# A helical minibinder against ribonuclease VapC

The starting design is a 71-residue minibinder that lays its first and third helices against ribonuclease VapC from unclassified Betaproteobacteria. Nothing here has been measured: structures and effects on binding are all computed.

Target sequence: MATTVERALNRHRLVALDTSVLIYYLEASPTFGKAANAVLRAVARARVAAIASELVLLELLVAPLRKQLQDAADEIELTLTHFPNLTLAPITRSVLLRAAEIRARYELRTPDAIMLATAVESGATLAITNDKTWQKVNECEILLLRDVQA

Starting design: MREKIRELAENGENYTDEEKIRLYEELLPEAERREAEASKNPDKAEEEIIYARRIIIIESGLREAERAARQ

The predicted pose of the binder on its target:
């Protein structure tokens, strides 16, 4: 069932963002770009705080760096590092130990487990993704971006 | 423009609140002008988005500096 960004976020103070949400936002994706933009606008306007793992920098910078597009890489880093009310959380030992538990329990890939562990360790009550495999996780509520009406 | 936004955001401790207000107020109309110009050309959609995001960062920095100056 589709929901608005406002309805989806109003019960939460801190939400975690999967890399794919940031990809859709940065690329202005024709399919999910509007939903991703609505989420990030809510964050920019302080309707909710957001957290993402610093791992997202690694995942997002590889493509522009591989193409030697340093200006694009710098723009991505600027946007993510200084976006208002968005925190890029370090990958601490506590996060890694939690990620191992999550990966063992739900058979998630290592990057997903790190991102969910970051959400849990940071106290985020909602994690936003477009990956259905996250829905089996019980540690926080999961919102699929495809279910969001801009 | 990007380097100046980064300098203010990362090294804001080196500026007074009033200096930050002035510098952000110089950046904002330029970013708005470039976003508006890019919005008129569908071939410049990426440019429009870049400036829209810079505006978000600039406005947030300006509002923070204004709040700090009043306290």
């Amino acid at each position: 069932m589709a929901t608005t960004v406002e309805r989806a976020l109003n019960r939460h103070r801190l939400v975690a963002l999967d890399t794919s949400v940031l990809i859709y936002y940065l690329e202005a994706s024709p399919t999910f770009g509007k939903a991703a933009n609505a989420v990030l606008r809510a964050v920019a306007r302080a309707r909710v705080a957001a957290i993402a793992s610093e791992l997202v920098l690694l995942e997002l910078l590889v493509a522009p760096l591989r193409k030697q597009l340093q200006d694009a890489a710098d723009e991505i880093e600027l946007t993510l590092t200084h976006f208002p009310n968005l925190t890029l959380a370090p990958i601490t030992r506590s996060v890694l130990l939690r990620a191992a538990e999550i990966r063992a329990r739900y058979e998630l890939r290592t990057p997903d487990a790190i991102m969910l562990a970051t959400a849990v360790e940071s106290g985020a009550t909602l994690a936003i993704t477009n990956d259905k495999t996250w829905q089996k996780v019980n540690e926080c509520e999961i919102l699929l971006l495809r279910d969001v009406q801009a | 423009m990007r380097e100046k936004i980064r300098e203010l955001a990362e090294n804001g401790e080196n500026y007074t609140d009033e200096e930050k207000i002035r510098l952000y107020e110089e950046l904002l109309p330029e970013a708005e002008r470039r976003e508006a110009e890019a919005s008129k050309n569908p071939d410049k959609a990426e440019e429009e988005i870049i400036y829209a995001r810079r505006i978000i960062i600039i406005e947030s920095g300006l509002r923070e500096a204004e709040r700090a100056a009043r306290q």

Both binder helices meet a target helix bearing the acidic D71, D74 and E75, followed by L78 and H82. The third also reaches the target's Y25 and L26 and the loop holding F83 and P84. Each variant is made from the current lead, initially this design, and compared with it.

## Around the target's acidic helix

The first substitution is E to A at position 10, where the glutamate hydrogen-bonds to and packs against target H82. Predicted affinity falls sharply, and the binder has no reliable placement. Alanine cannot make that hydrogen bond, which probably helps fix the first helix.

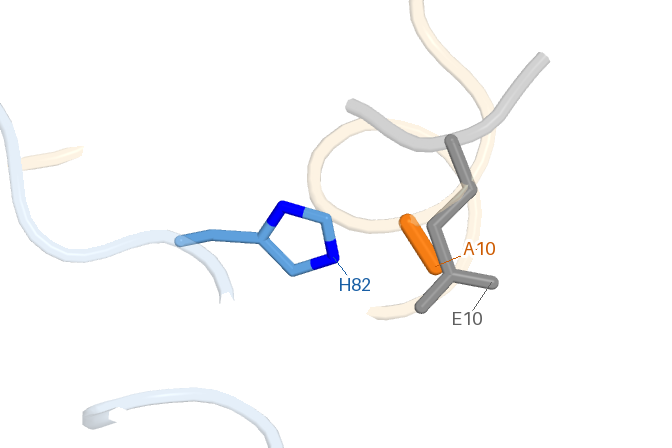
E to A at position 10, laid onto the lead's pose beside target H82, with the old side chain gray, the new one orange and target residues blue. Only one of the repeated predictions is pictured each time, with dashes for its possible hydrogen bonds; some don't hold up in repeat predictions, and the text doesn't count them.

Next come I to R at position 50, I to F at 56 and S to W at 60. The original residues rest on target E75, the F83–P84 pair and P84, respectively. This variant scores far below the lead and fails to dock convincingly. Crowding is plausible, though no single substitution can be blamed.

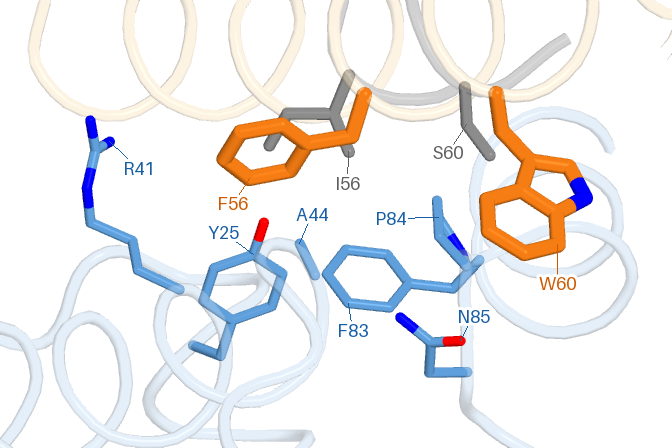
I to F at 56 and S to W at 60, near target F83 and P84.

R to Y at position 54 replaces an arginine salt-bridged to target E75. Predicted binding is greatly reduced, with no dependable pose. Tyrosine is uncharged, so the missing ion pair is the likely cause.

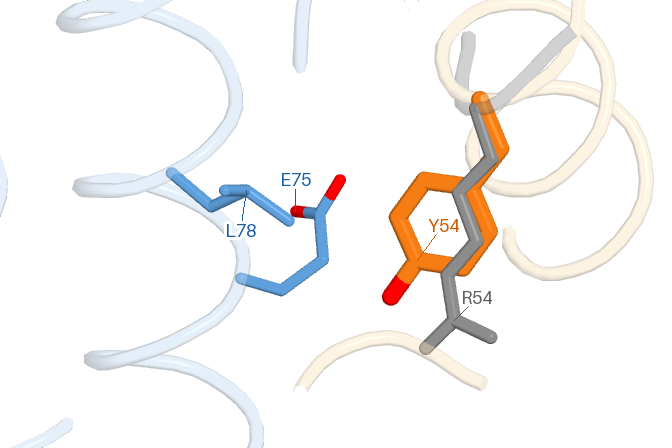
R to Y at 54, with target E75 and L78.

Another variant combines A to R at position 9 and E to K at 10, both contacting target H82, with I to T at 56, against target F83 and P84. It scores far below the lead, and its placement is uncertain. Long cations may suit the histidine poorly, or threonine may offer too little nonpolar surface.

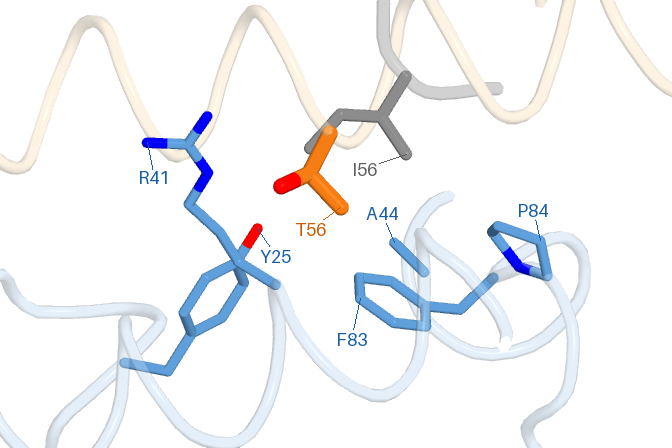
I to T at 56, with target A44, F83 and P84.

Binder R6 hydrogen-bonds to the backbone of target D74 and lies on L78. R to K at position 6 comes with E to Q at 10, beside target H82, and I to E at 57, which covers target L78 and H82. Predicted affinity drops steeply, and no clear pose emerges. Burying a carboxylate against leucine could be costly, but that substitution is not isolated.

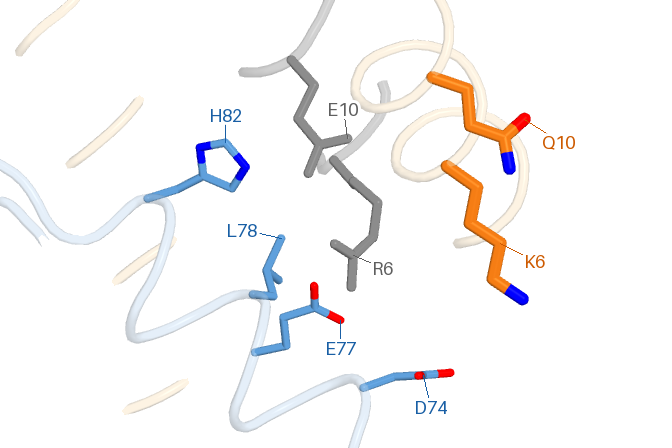
R to K at 6 and E to Q at 10, laid onto the lead's pose by target D74, E77, L78 and H82.

## Between the acidic helix and the F83–P84 loop

R to K at position 6 returns with E to D at 10 and I to W at 56, altering the contacts with target D74 and L78, H82, and the loop. The combination is predicted to weaken binding. K6 pairs with target E77, D10 keeps the H82 hydrogen bond but loses the packing, and W56 extends to target R41 and A44. Binder R53 also loses its bond to the target L26 backbone and gains one to Y25. The extra contacts evidently do not compensate.

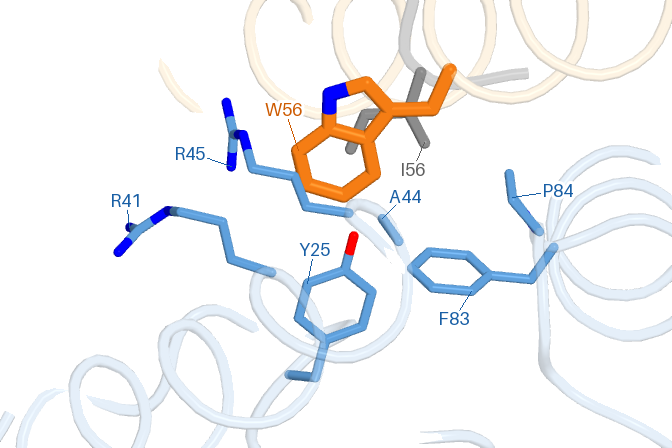
I to W at 56, among target R41, A44, F83 and P84.

Binder R53 packs on target Y25 and L26 and hydrogen-bonds to their backbone. R to Y at position 53 is joined by R to K at 6, by target D74 and L78, and S to Q at 60, on target P84. Predicted binding is much reduced, leaving the complex poorly defined. A rigid ring may fit badly at 53, although its companions could be responsible.

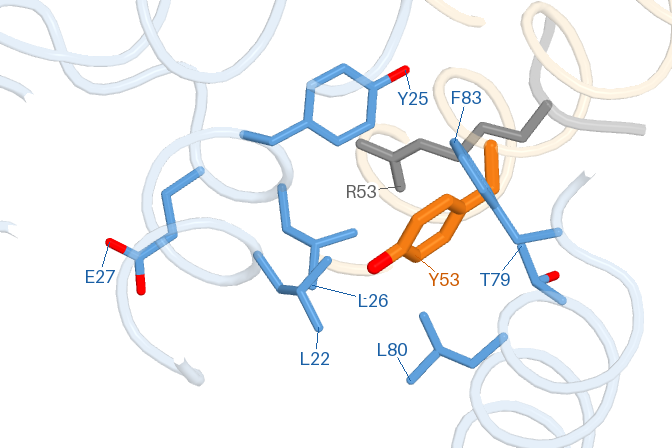
R to Y at 53, near target Y25, L26 and T79.

R to N at position 2 replaces an arginine that bridges target D71, D74 and E75 and packs against L78. The variant scores far below the lead and finds no settled pose. Short, neutral asparagine presumably cannot engage the acidic cluster.

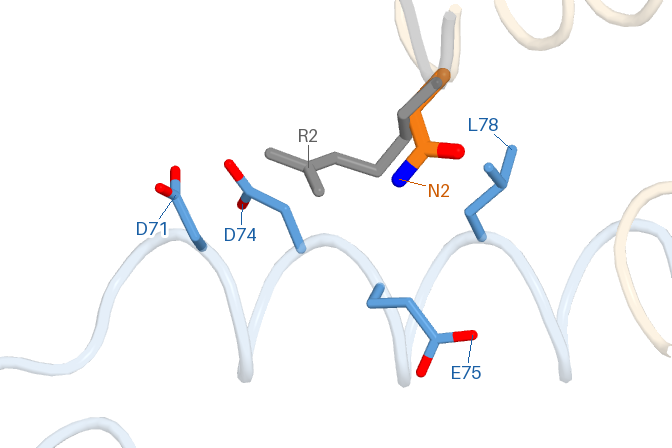
R to N at 2, facing target D71, D74, E75 and L78.

At the same cluster, R to K at position 2 is combined with I to L at 56 and S to N at 60, both against the target loop. Predicted affinity falls. K2 retains target D71 and E75 but loses D74, while L56 and N60 keep their loop contacts and L56 adds target A44. Lysine may span the acids less well than arginine's broad guanidinium, though the three effects cannot be separated.

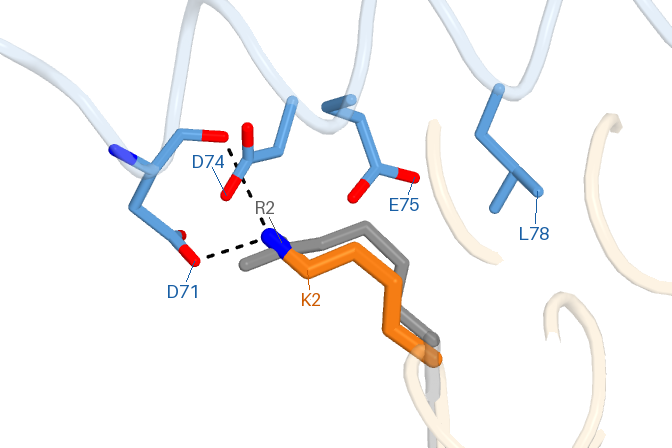
R to K at 2, with target D71, D74, E75 and L78.

S to G at position 60 removes the side chain resting on target P84. Predicted binding is essentially unchanged, and the lead stays. Glycine only grazes the proline, while binder R6 trades the target D74 backbone for a salt bridge with E77. The serine's packing seems to contribute little.

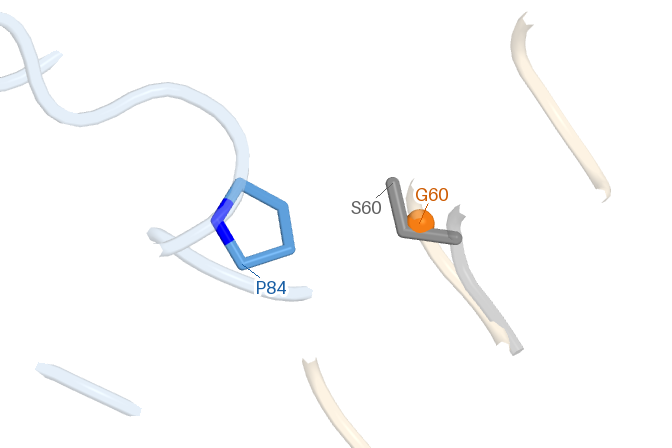
S to G at 60, beside target P84.

Three residues touching target L78 then change together: R to K at position 2, I to F at 5 and I to L at 57. Predicted affinity falls a long way, with no trustworthy pose. Phenylalanine might crowd the target leucine while lysine loosens the hold on the acids.

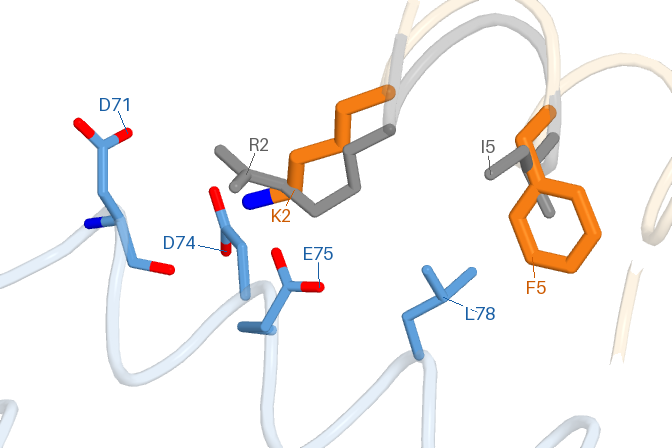
R to K at 2 and I to F at 5, laid onto the lead's pose by target D71, D74, E75 and L78.

R to N at position 2, E to T at 10 and I to A at 56 shorten the side chains meeting the target's acids, H82 and loop. This is predicted to weaken binding severely, and docking is unresolved. The substitution at 2 does as much alone, so the others are hard to judge.

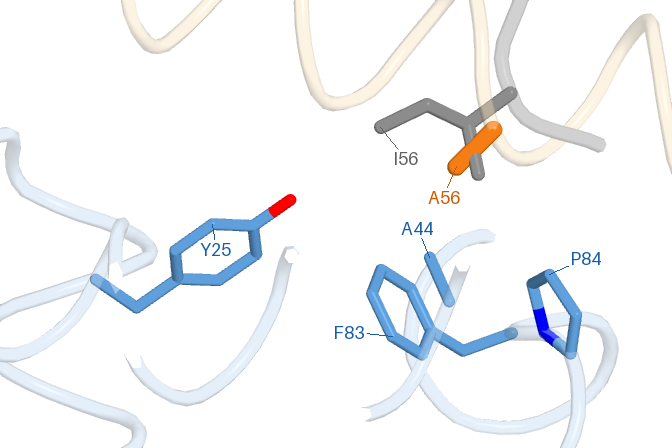
I to A at 56, with target A44, F83 and P84.

## From the Y25–A28 edge across the central face

I to N at position 49 changes a residue that only brushes target A28. Predicted affinity rises, and this variant becomes the current lead. N49 still hardly meets A28, but binder R53 gives up its bond to the target Y25 backbone to pack against and hydrogen-bond with T79. The benefit may be indirect, since the contacts at 49 do not explain it.

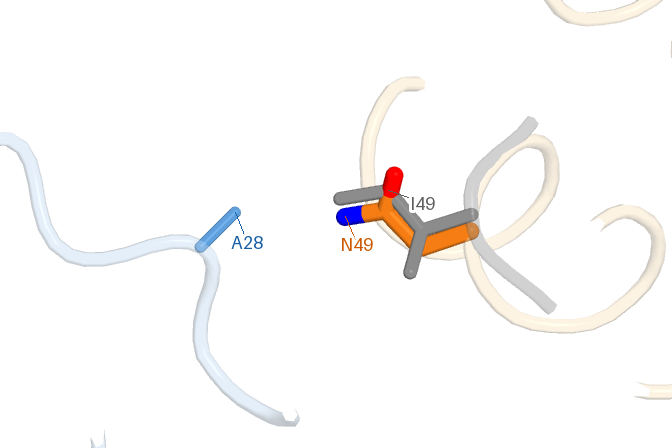
I to N at 49, near target A28.

In this lead, binder R6 pairs with target E77 and lies on L78. R to H at position 6 scores below it. Histidine loses the salt bridge and scarcely reaches L78, probably being too short and mostly neutral. A close approach of like charges, binder E3 and target D74, also disappears, without making up the loss.

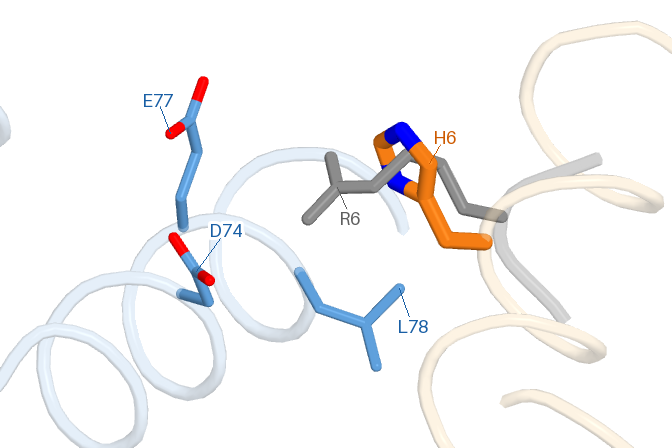
R to H at 6, with target D74, E77 and L78.

I to K at position 56 puts a charge where isoleucine packs on target F83 and P84. Predicted binding is heavily reduced, and the model cannot place the binder with confidence. This nonpolar patch likely offers nothing to repay stripping water from lysine.

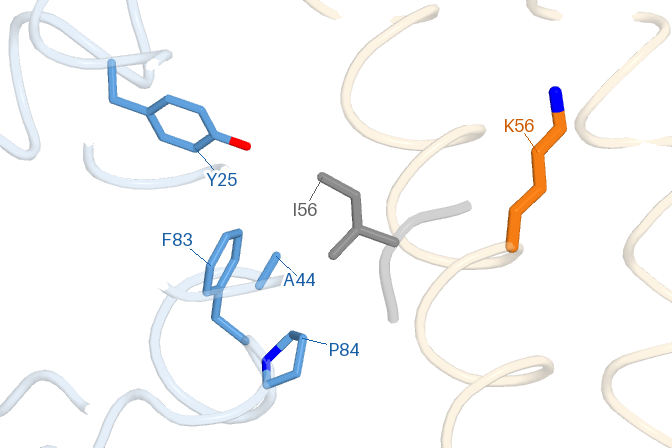
I to K at 56, laid onto the lead's pose near target F83 and P84.

The next variant makes E to H at position 35, R to N at 53 and I to L at 57. Binder E35, in the second helix, has no steady target contact; R53 touches target Y25, L26 and T79; I57 covers target L78 and H82. Predicted binding is improved, and all three pass into the new lead.

N53 hydrogen-bonds to target Y25 and packs on Y25 and T79, L57 keeps the isoleucine's partners, and H35 still makes no lasting contact. Binder N49 now bonds to the target Y25 backbone, and binder I56 reaches target A44. A shorter residue at 53 may let the helix settle closer, but the credit belongs to the set.

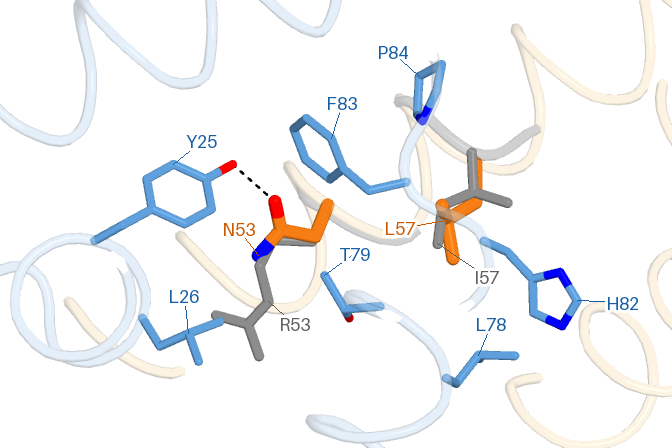
R to N at 53 and I to L at 57, with target Y25, T79, L78 and H82.

I to V at position 50 trims a side chain lying against target E75. Predicted affinity holds about level, so the lead keeps isoleucine. Valine makes the same contact, suggesting that the extra carbon matters little.

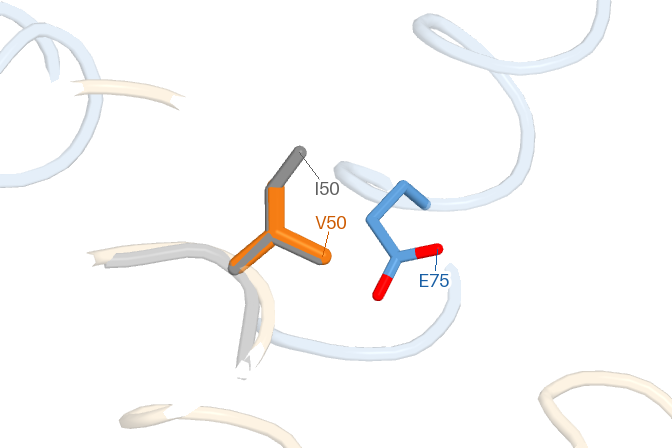
I to V at 50, beside target E75.

R to F at position 54 replaces the arginine paired with target E75. This variant scores far below the lead. The ring only skims target E75 and L78, and, as with tyrosine, the lost charge is the likely reason.

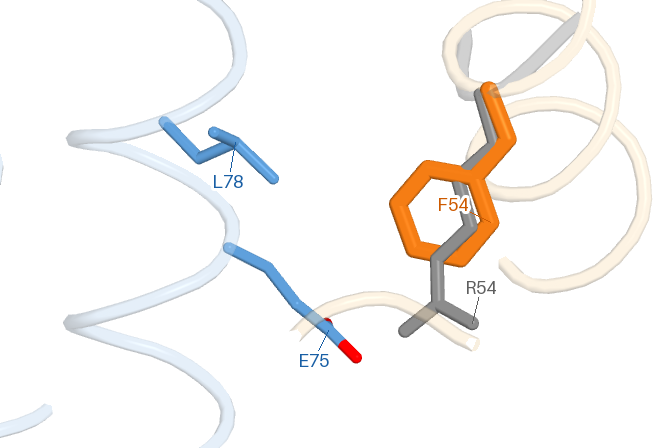
R to F at 54, with target E75 and L78.

## The interface as a whole

The best design carries E to H at position 35, I to N at 49, R to N at 53 and I to L at 57. It scores far above the start, with a confidently modelled interface.

Final design: MREKIRELAENGENYTDEEKIRLYEELLPEAERRHAEASKNPDKAEEENIYANRIILIESGLREAERAARQ

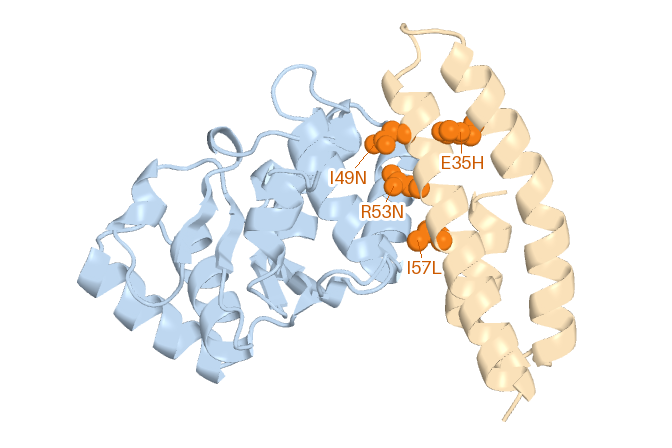
The final complex, with the target pale blue, the binder pale orange and side chains that differ from the start as orange spheres.

The predictions favor arginines at binder positions 2, 6 and 54, facing the target's D71, E75 and E77, and glutamate at 10 against target H82. They favor aliphatic packing, with isoleucine at 56 on the target loop and leucine or isoleucine at 57 over target L78 and H82. Along the target's Y25 edge they favor compact hydrogen-bonding asparagines at 49 and 53, though only 49 is tested alone. Positions 50 and 60 tolerate smaller residues.

The substitutions to avoid, by these predictions, are neutral residues in place of the arginines at 2, 6 and 54, alanine at 10, and lysine against the nonpolar loop at 56.